A minibinder against an LprI-like protein from Paracoccaceae

The surface this binder covers is built mostly from helices, with small glycines and alanines lying among larger hydrophobic, aromatic and charged side chains. It belongs to a lysozyme inhibitor LprI-like N-terminal domain-containing protein from Paracoccaceae, and the sequence shown may be just one domain. All structures and outcomes here are model predictions, not experimental measurements.

Target: MPLGAVAEGLKFSPRSVESCLDQGGWRDCIGAAANACMEATEGGYATPVIAGCLSAEHEWWDSELNARYSELQDRARDIDAEPAIEGMPPRPSEAEALREMQRAWIAYRDATCRYEELQWWGGTGASGAYIGCLMRLTGEQALTLRSYLAEG

Starting binder, 67 residues: MSEEERKELKDKLIMLFFHFFSTNRDSLSTEEIKEKFTEKIMEIFKDYPEGDVREIIREILDRQFGR

Folding the sequences together gives this model.
């Protein structure tokens, strides 16, 4: 006899996050799609579903972060191509500064999430602490990059 | 519940706690986080022995906020 139904594929959609942001939300929108994913996925609060839904929202924020970063880099390159202002020191490269900021953030995220994982060492909760931390920090950085674009 | 079942439930509740905490830490006080997280977990896991669920919740909250 084959096994009965295996756990259904995740029912992930970013809609809950997008709606929260459209209504004026900010950092409190992070996690909304993972919540909806757990509620919509058969098997609900089984451990693989919880972890999968958190990971899916983290991946969505990572995609958003990379898209906003690419837009900022395009803008930074346009700014870097402007002629020097006579009488002023050469302007430091905006594209290089943006790259340096993002590299520092990656190092910060990784170190922070390893530290948070250690607080729960000894069970599967440690991996949940890790993925939740990745989702949170990646969402926060994506929103920060959005704010830089909005200022433009 | 068995020791193994308790461990599995605690692992789930830790995952859900980090999710809840990270999404509410800027908008809710510590006491509101404790109260609302407890309410959510008791509803989700209403088919588990209530005393056992509450004890695990206490352990998680004490770990996060009591040390």
């Amino acid at each position: 006899m084959p096994l009965g139904a295996v756990a259904e594929g995740l029912k992930f959609s970013p809609r809950s996050v997008e709606s929260c942001l459209d209504q004026g939300g900010w950092r409190d929108c992070i996690g909304a799609a993972a919540n909806a994913c757990m509620e919509a996925t058969e098997g609900g609060y089984a451990t693989p579903v919880i972890a999968g839904c958190l990971s899916a929202e983290h991946e969505w924020w990572d995609s958003e972060l990379n898209a906003r970063y690419s837009e900022l880099q395009d803008r930074a390159r346009d700014i870097d191509a402007e002629p020097a202002i006579e009488g002023m020191p050469p302007r430091p490269s905006e594209a290089e500064a943006l790259r340096e900021m993002q590299r520092a953030w990656i190092a910060y995220r990784d170190a922070t999430c390893r530290y948070e994982e250690l607080q729960w060492w000894g069970g599967t909760g440690a991996s949940g602490a890790y993925i939740g931390c990745l989702m949170r920090l990646t969402g926060e950085q994506a929103l920060t990059l959005r704010s830089y674009l909005a200022e433009g | 519940m068995s020791e193994e079942e308790r461990k599995e439930l605690k692992d789930k509740l830790i995952m859900l706690f980090f999710h809840f905490f990270s999404t509410n830490r800027d908008s809710l006080s510590t006491e509101e986080i404790k109260e609302k997280f407890t309410e959510k977990i008791m509803e989700i896991f209403k088919d588990y022995p209530e005393g056992d669920v509450r004890e695990i919740i206490r352990e998680i909250l004490d770990r996060q906020f009591g040390r």

Each design adds one mutation to the baseline, the best binder so far, and is compared with it.

The first design, K12F, replaces a lysine in the binder's first helix that rests against the target's Ala46 and Ile50. Predicted affinity decreases. The model cannot place this binder with confidence, so there are no reliable contacts to explain why.

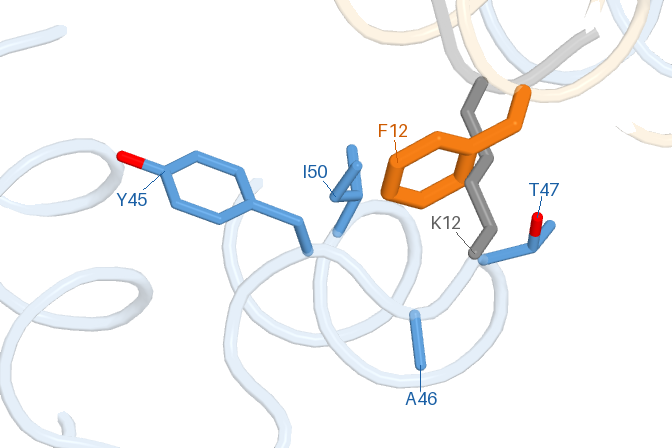
K12F near the target's Tyr45, Ala46, Thr47 and Ile50, with the old side chain gray, the new one orange and target residues blue. Each close-up shows one of several predicted models, with close polar atoms joined by dashes; a bond that most other predictions lack is treated as absent in the text.

F18E puts an acid in place of a first-helix phenylalanine that lies against the target's Trp120 and Ala129. Predicted affinity is about the same. Glutamate keeps those contacts and hydrogen bonds to Trp120, but sits near the target's negative Glu116, so gain and repulsion may cancel.

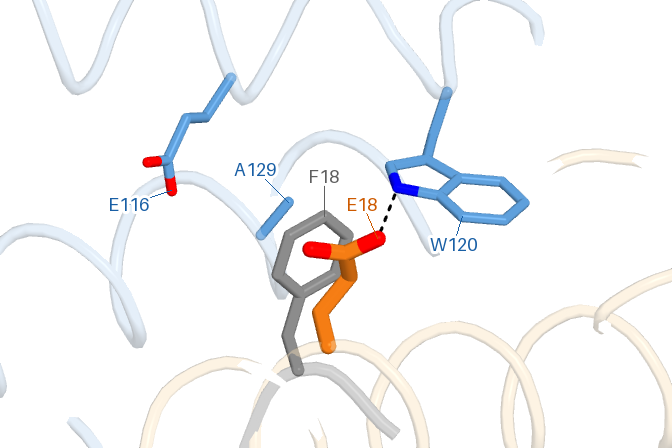
F18E with the target's Glu116, Trp120 and Ala129.

Further along that helix, S22Y enlarges a serine touching the target's Arg136. By the model, binding is about as likely as before. Tyrosine still meets Arg136 and adds a hydrogen bond to the target's Glu116, but new contacts do not guarantee a net gain.

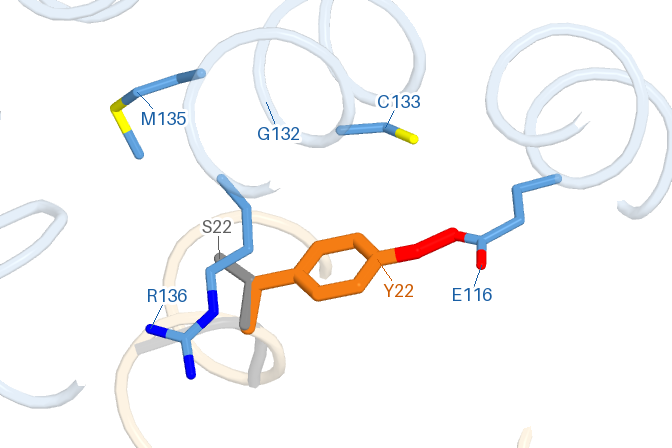
S22Y with the target's Glu116, Gly132, Cys133, Met135 and Arg136.

I14Y changes a first-helix isoleucine that contacts the target's Trp120 and Gly125. Predicted affinity holds roughly level. The pose is uncertain, however, and says little about where the ring goes.

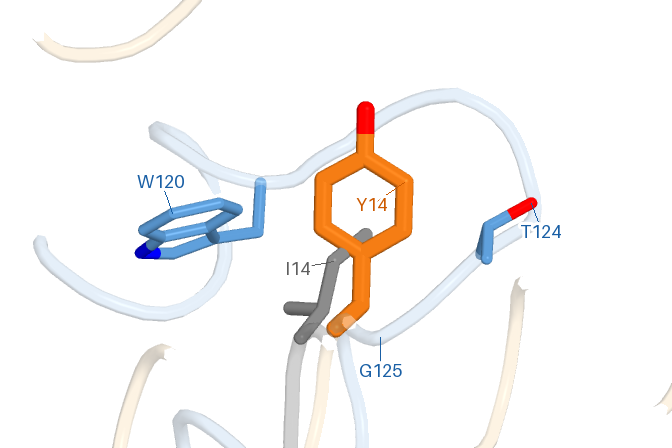
I14Y with the target's Trp120, Thr124 and Gly125.

I14T swaps the same isoleucine, beside Trp120 and Gly125, for a smaller, more polar residue. The prediction hardly moves. Threonine keeps both contacts, suggesting that isoleucine's full hydrophobic bulk is not needed.

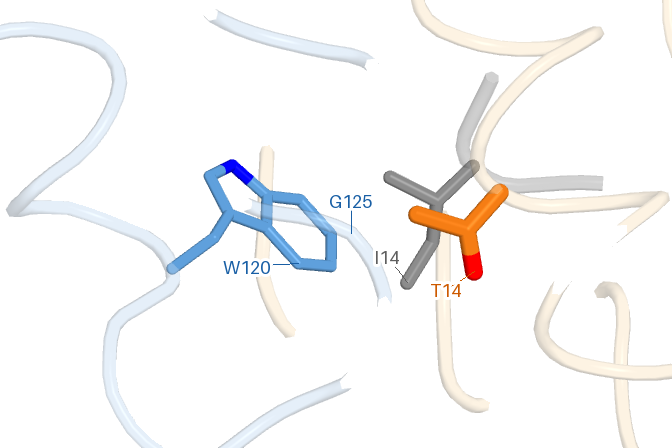
I14T with the target's Trp120 and Gly125.

With F18H, the binder's ring against Trp120 and Ala129 becomes smaller and polar. Predicted affinity is essentially unchanged. Histidine retains only the Ala129 contact, which suggests that phenylalanine gains little from touching Trp120.

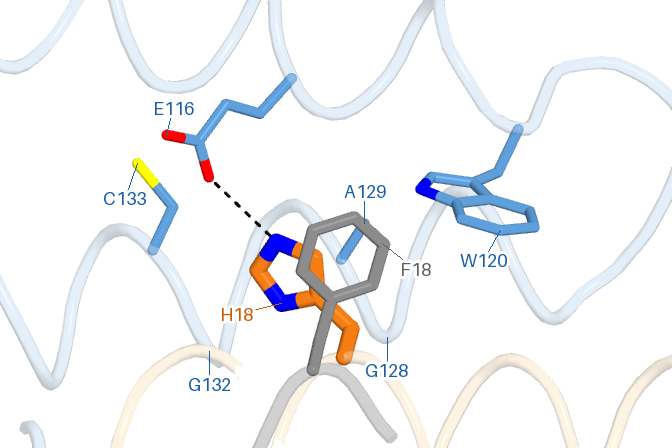
F18H among the target's Glu116, Trp120, Gly128, Ala129, Gly132 and Cys133.

S22W gives the binder's serine beside Arg136 the largest side chain of all. The model finds this design about as likely to bind as the baseline. Tryptophan reaches the target's Glu116, Cys133 and Arg136, a backbone hydrogen bond forms to Arg136, and the binder's Asp26 pairs with that arginine. As with tyrosine, the added bulk brings no evident benefit.

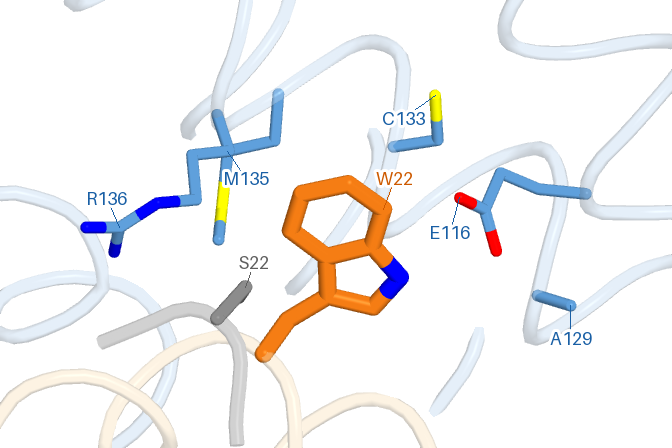
S22W with the target's Glu116, Ala129, Cys133, Met135 and Arg136.

F18L exchanges the phenylalanine on Trp120 and Ala129 for a branched aliphatic residue. Predicted affinity increases, and this becomes the baseline. Leucine keeps both contacts and also reaches the target's Gly125 and Gly128, although the binder's Lys12, Ile14 and Leu16 each lose some packing. Glycines leave the target's backbone exposed, and a compact nonpolar group probably settles onto it better than either ring or glutamate does.

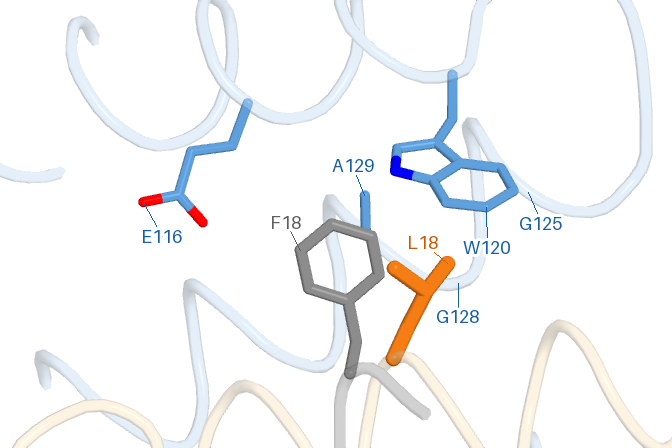
F18L with the target's Glu116, Trp120, Gly125, Gly128 and Ala129.

L16K introduces a charge where a first-helix leucine sits against the target's Tyr45 and Ile50. The binder is less likely to bind, by the model. No dependable pose emerges, though lysine would plausibly be a poor substitute on this hydrophobic patch.

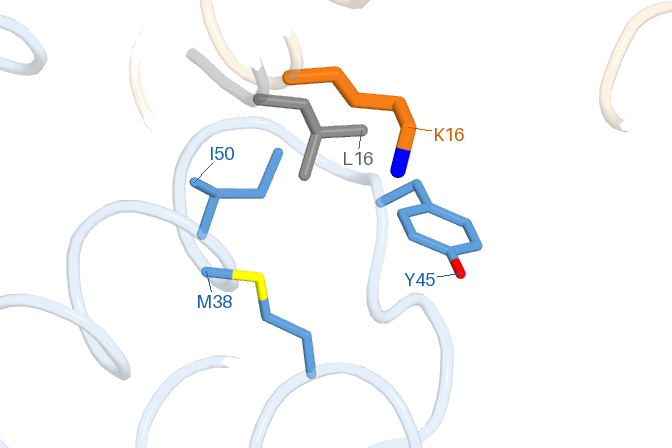
L16K near the target's Met38, Tyr45 and Ile50.

In the binder's second helix, K40H replaces a lysine that only grazes the target's Asn35. Predicted affinity decreases. Histidine just brushes the target's Tyr45, and the binder's Ile14 regains contact with Gly125. These small shifts do not explain the loss.

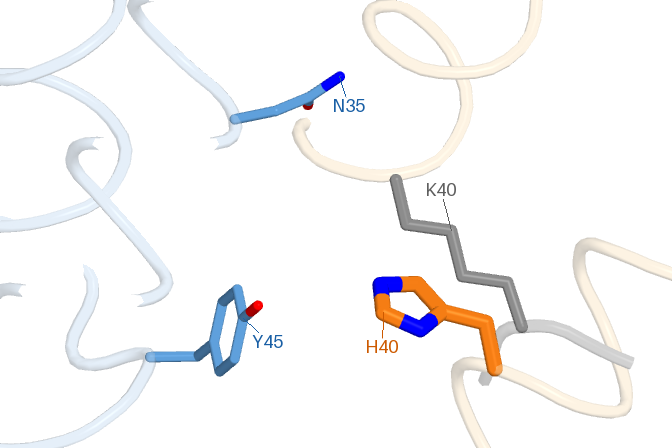
K40H with the target's Asn35 and Tyr45.

H19F changes a first-helix histidine that lies against the target's Gly31, Asn35, Met38 and Leu54 and hydrogen bonds to Asn35. The model rates this design more likely to bind, so H19F joins F18L in the baseline. Phenylalanine gives up the hydrogen bond but keeps the packing and extends it to the target's Ala34 and Met135. The pocket is largely nonpolar, so filling it with a hydrophobic ring probably outweighs the lost bond.

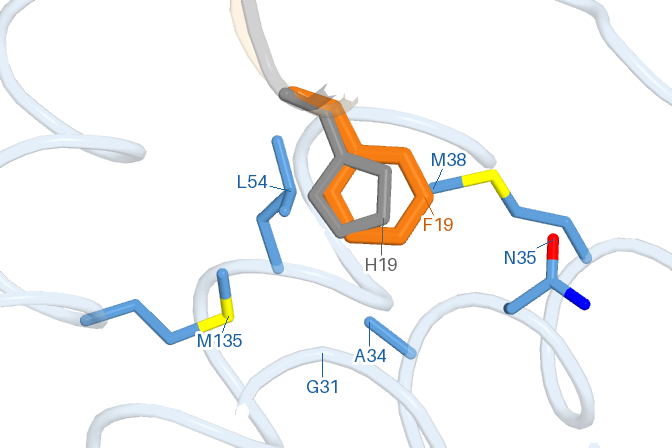
H19F with the target's Gly31, Ala34, Asn35, Met38, Leu54 and Met135.

L16I moves the branch point of the binder's leucine on Tyr45 and Ile50. Predicted affinity falls. Isoleucine touches the same residues, so the contacts offer no explanation. With lysine also losing, the position may depend on leucine's particular shape or its greater preference for helices.

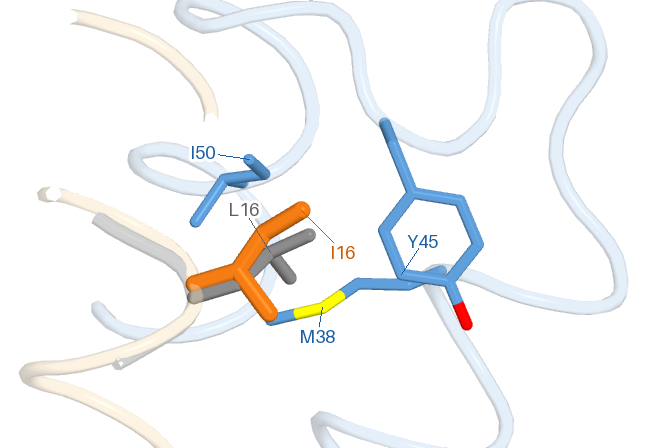
L16I with the target's Met38, Tyr45 and Ile50.

D11Y replaces a first-helix aspartate that touches and hydrogen bonds to the target's Thr124. Binding becomes less likely, by the model. Tyrosine lies against the target's Thr47 and Thr124 without that bond, while the binder's Met15 loses contact with Thr124 and its Arg25 with Arg136. The ring probably costs a useful polar interaction and unsettles the surrounding fit.

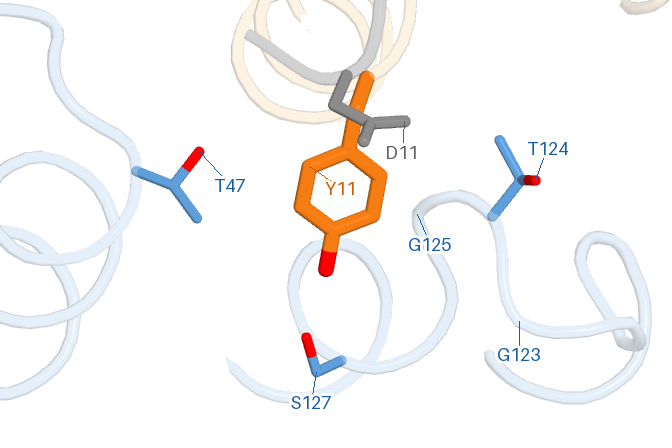
D11Y with the target's Thr47, Gly123, Thr124, Gly125 and Ser127.

R25D reverses a charge in the loop after the binder's first helix. In the current baseline, Arg25 forms a salt bridge with the target's Glu116 and lies against Arg136 despite their like charges. Predicted affinity decreases sharply. Aspartate makes no lasting contact with the target, and packing shifts elsewhere, with the binder's Met15, Phe17 and Leu18 losing contacts as Ile14 and Ile60 gain them. Losing the salt bridge is a likely cause.

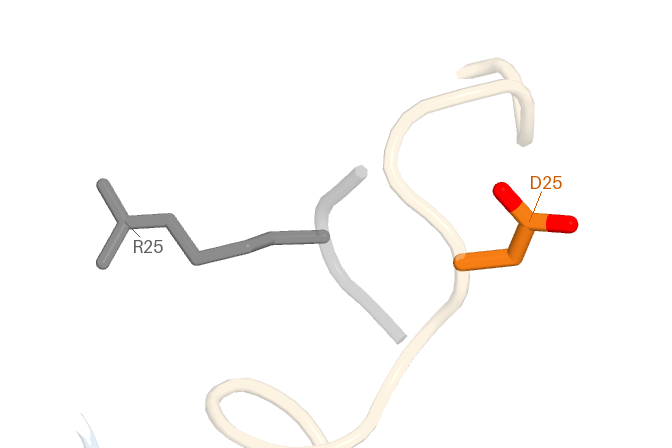
R25D, with the old binder laid onto the new pose and no target residue close enough to draw.

S22N alters the binder's Ser22, which in this baseline touches the target's Gly132. Predicted affinity rises, and the mutation is carried forward. Asparagine stays on Gly132 while also resting against Arg136 and hydrogen bonding to it. A short amide may suit this spot better than a large ring, although tyrosine and tryptophan were tested on an earlier baseline.

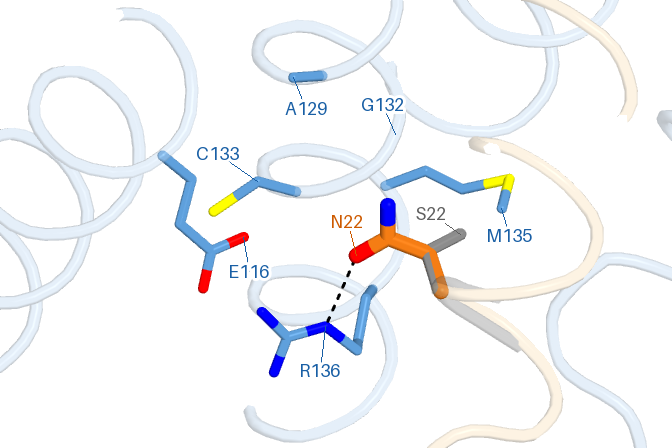
S22N with the target's Glu116, Ala129, Gly132, Cys133, Met135 and Arg136.

R25Q puts a neutral polar residue in place of the binder's arginine that pairs with Glu116 and leans on Arg136. This design is far less likely to bind, by the model. Like aspartate, glutamine finds no stable partner on the target. Since a neutral replacement also costs so much, the cause is probably the loss of arginine's charge and reach, more than any repulsion from an added acid.

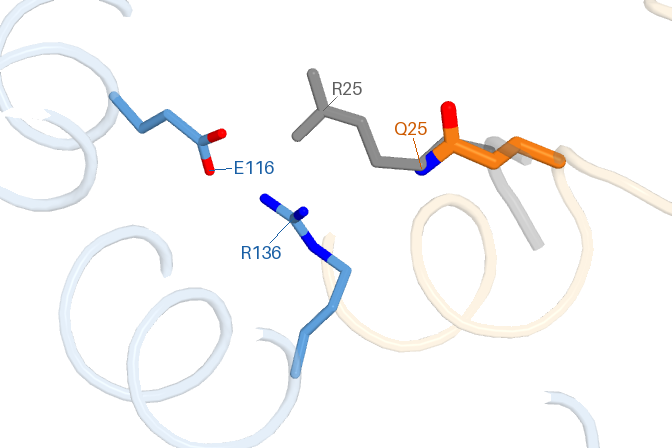
R25Q with the target's Glu116 and Arg136.

The best design carries F18L, H19F and S22N. Its predicted affinity is far higher than that of the starting binder, and the model is confident in its interface.

Final binder: MSEEERKELKDKLIMLFLFFFNTNRDSLSTEEIKEKFTEKIMEIFKDYPEGDVREIIREILDRQFGR

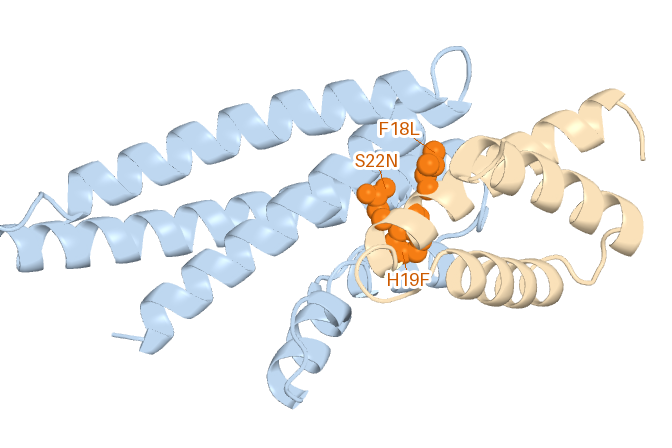
The final complex, with the target pale blue, the binder pale orange and the side chains that differ from the start as orange spheres.

The predictions favor a binder whose first helix presents a well-fitted hydrophobic face. That means leucine at position 18 over the target's Trp120 and nearby glycines, phenylalanine at 19 in the pocket lined by Met38, Leu54 and Met135, and leucine at 16 against Tyr45 and Ile50. The binder's Met15 also packs broadly here, and its Arg63 and Gln64 hydrogen bond near or to the target's Trp120, but none of these was varied.

Around that face, the model prefers specific polar partners: the binder's Asp11 for the target's Thr124, Asn22 for Arg136, and above all Arg25 for Glu116. Position 14 appears tolerant, and large rings at 22 add nothing clear. The predictions argue against replacing Arg25 with an acid or amide, Leu16 with lysine or isoleucine, Asp11 with tyrosine or Lys40 with histidine, and, with an uncertain pose, against phenylalanine at 12.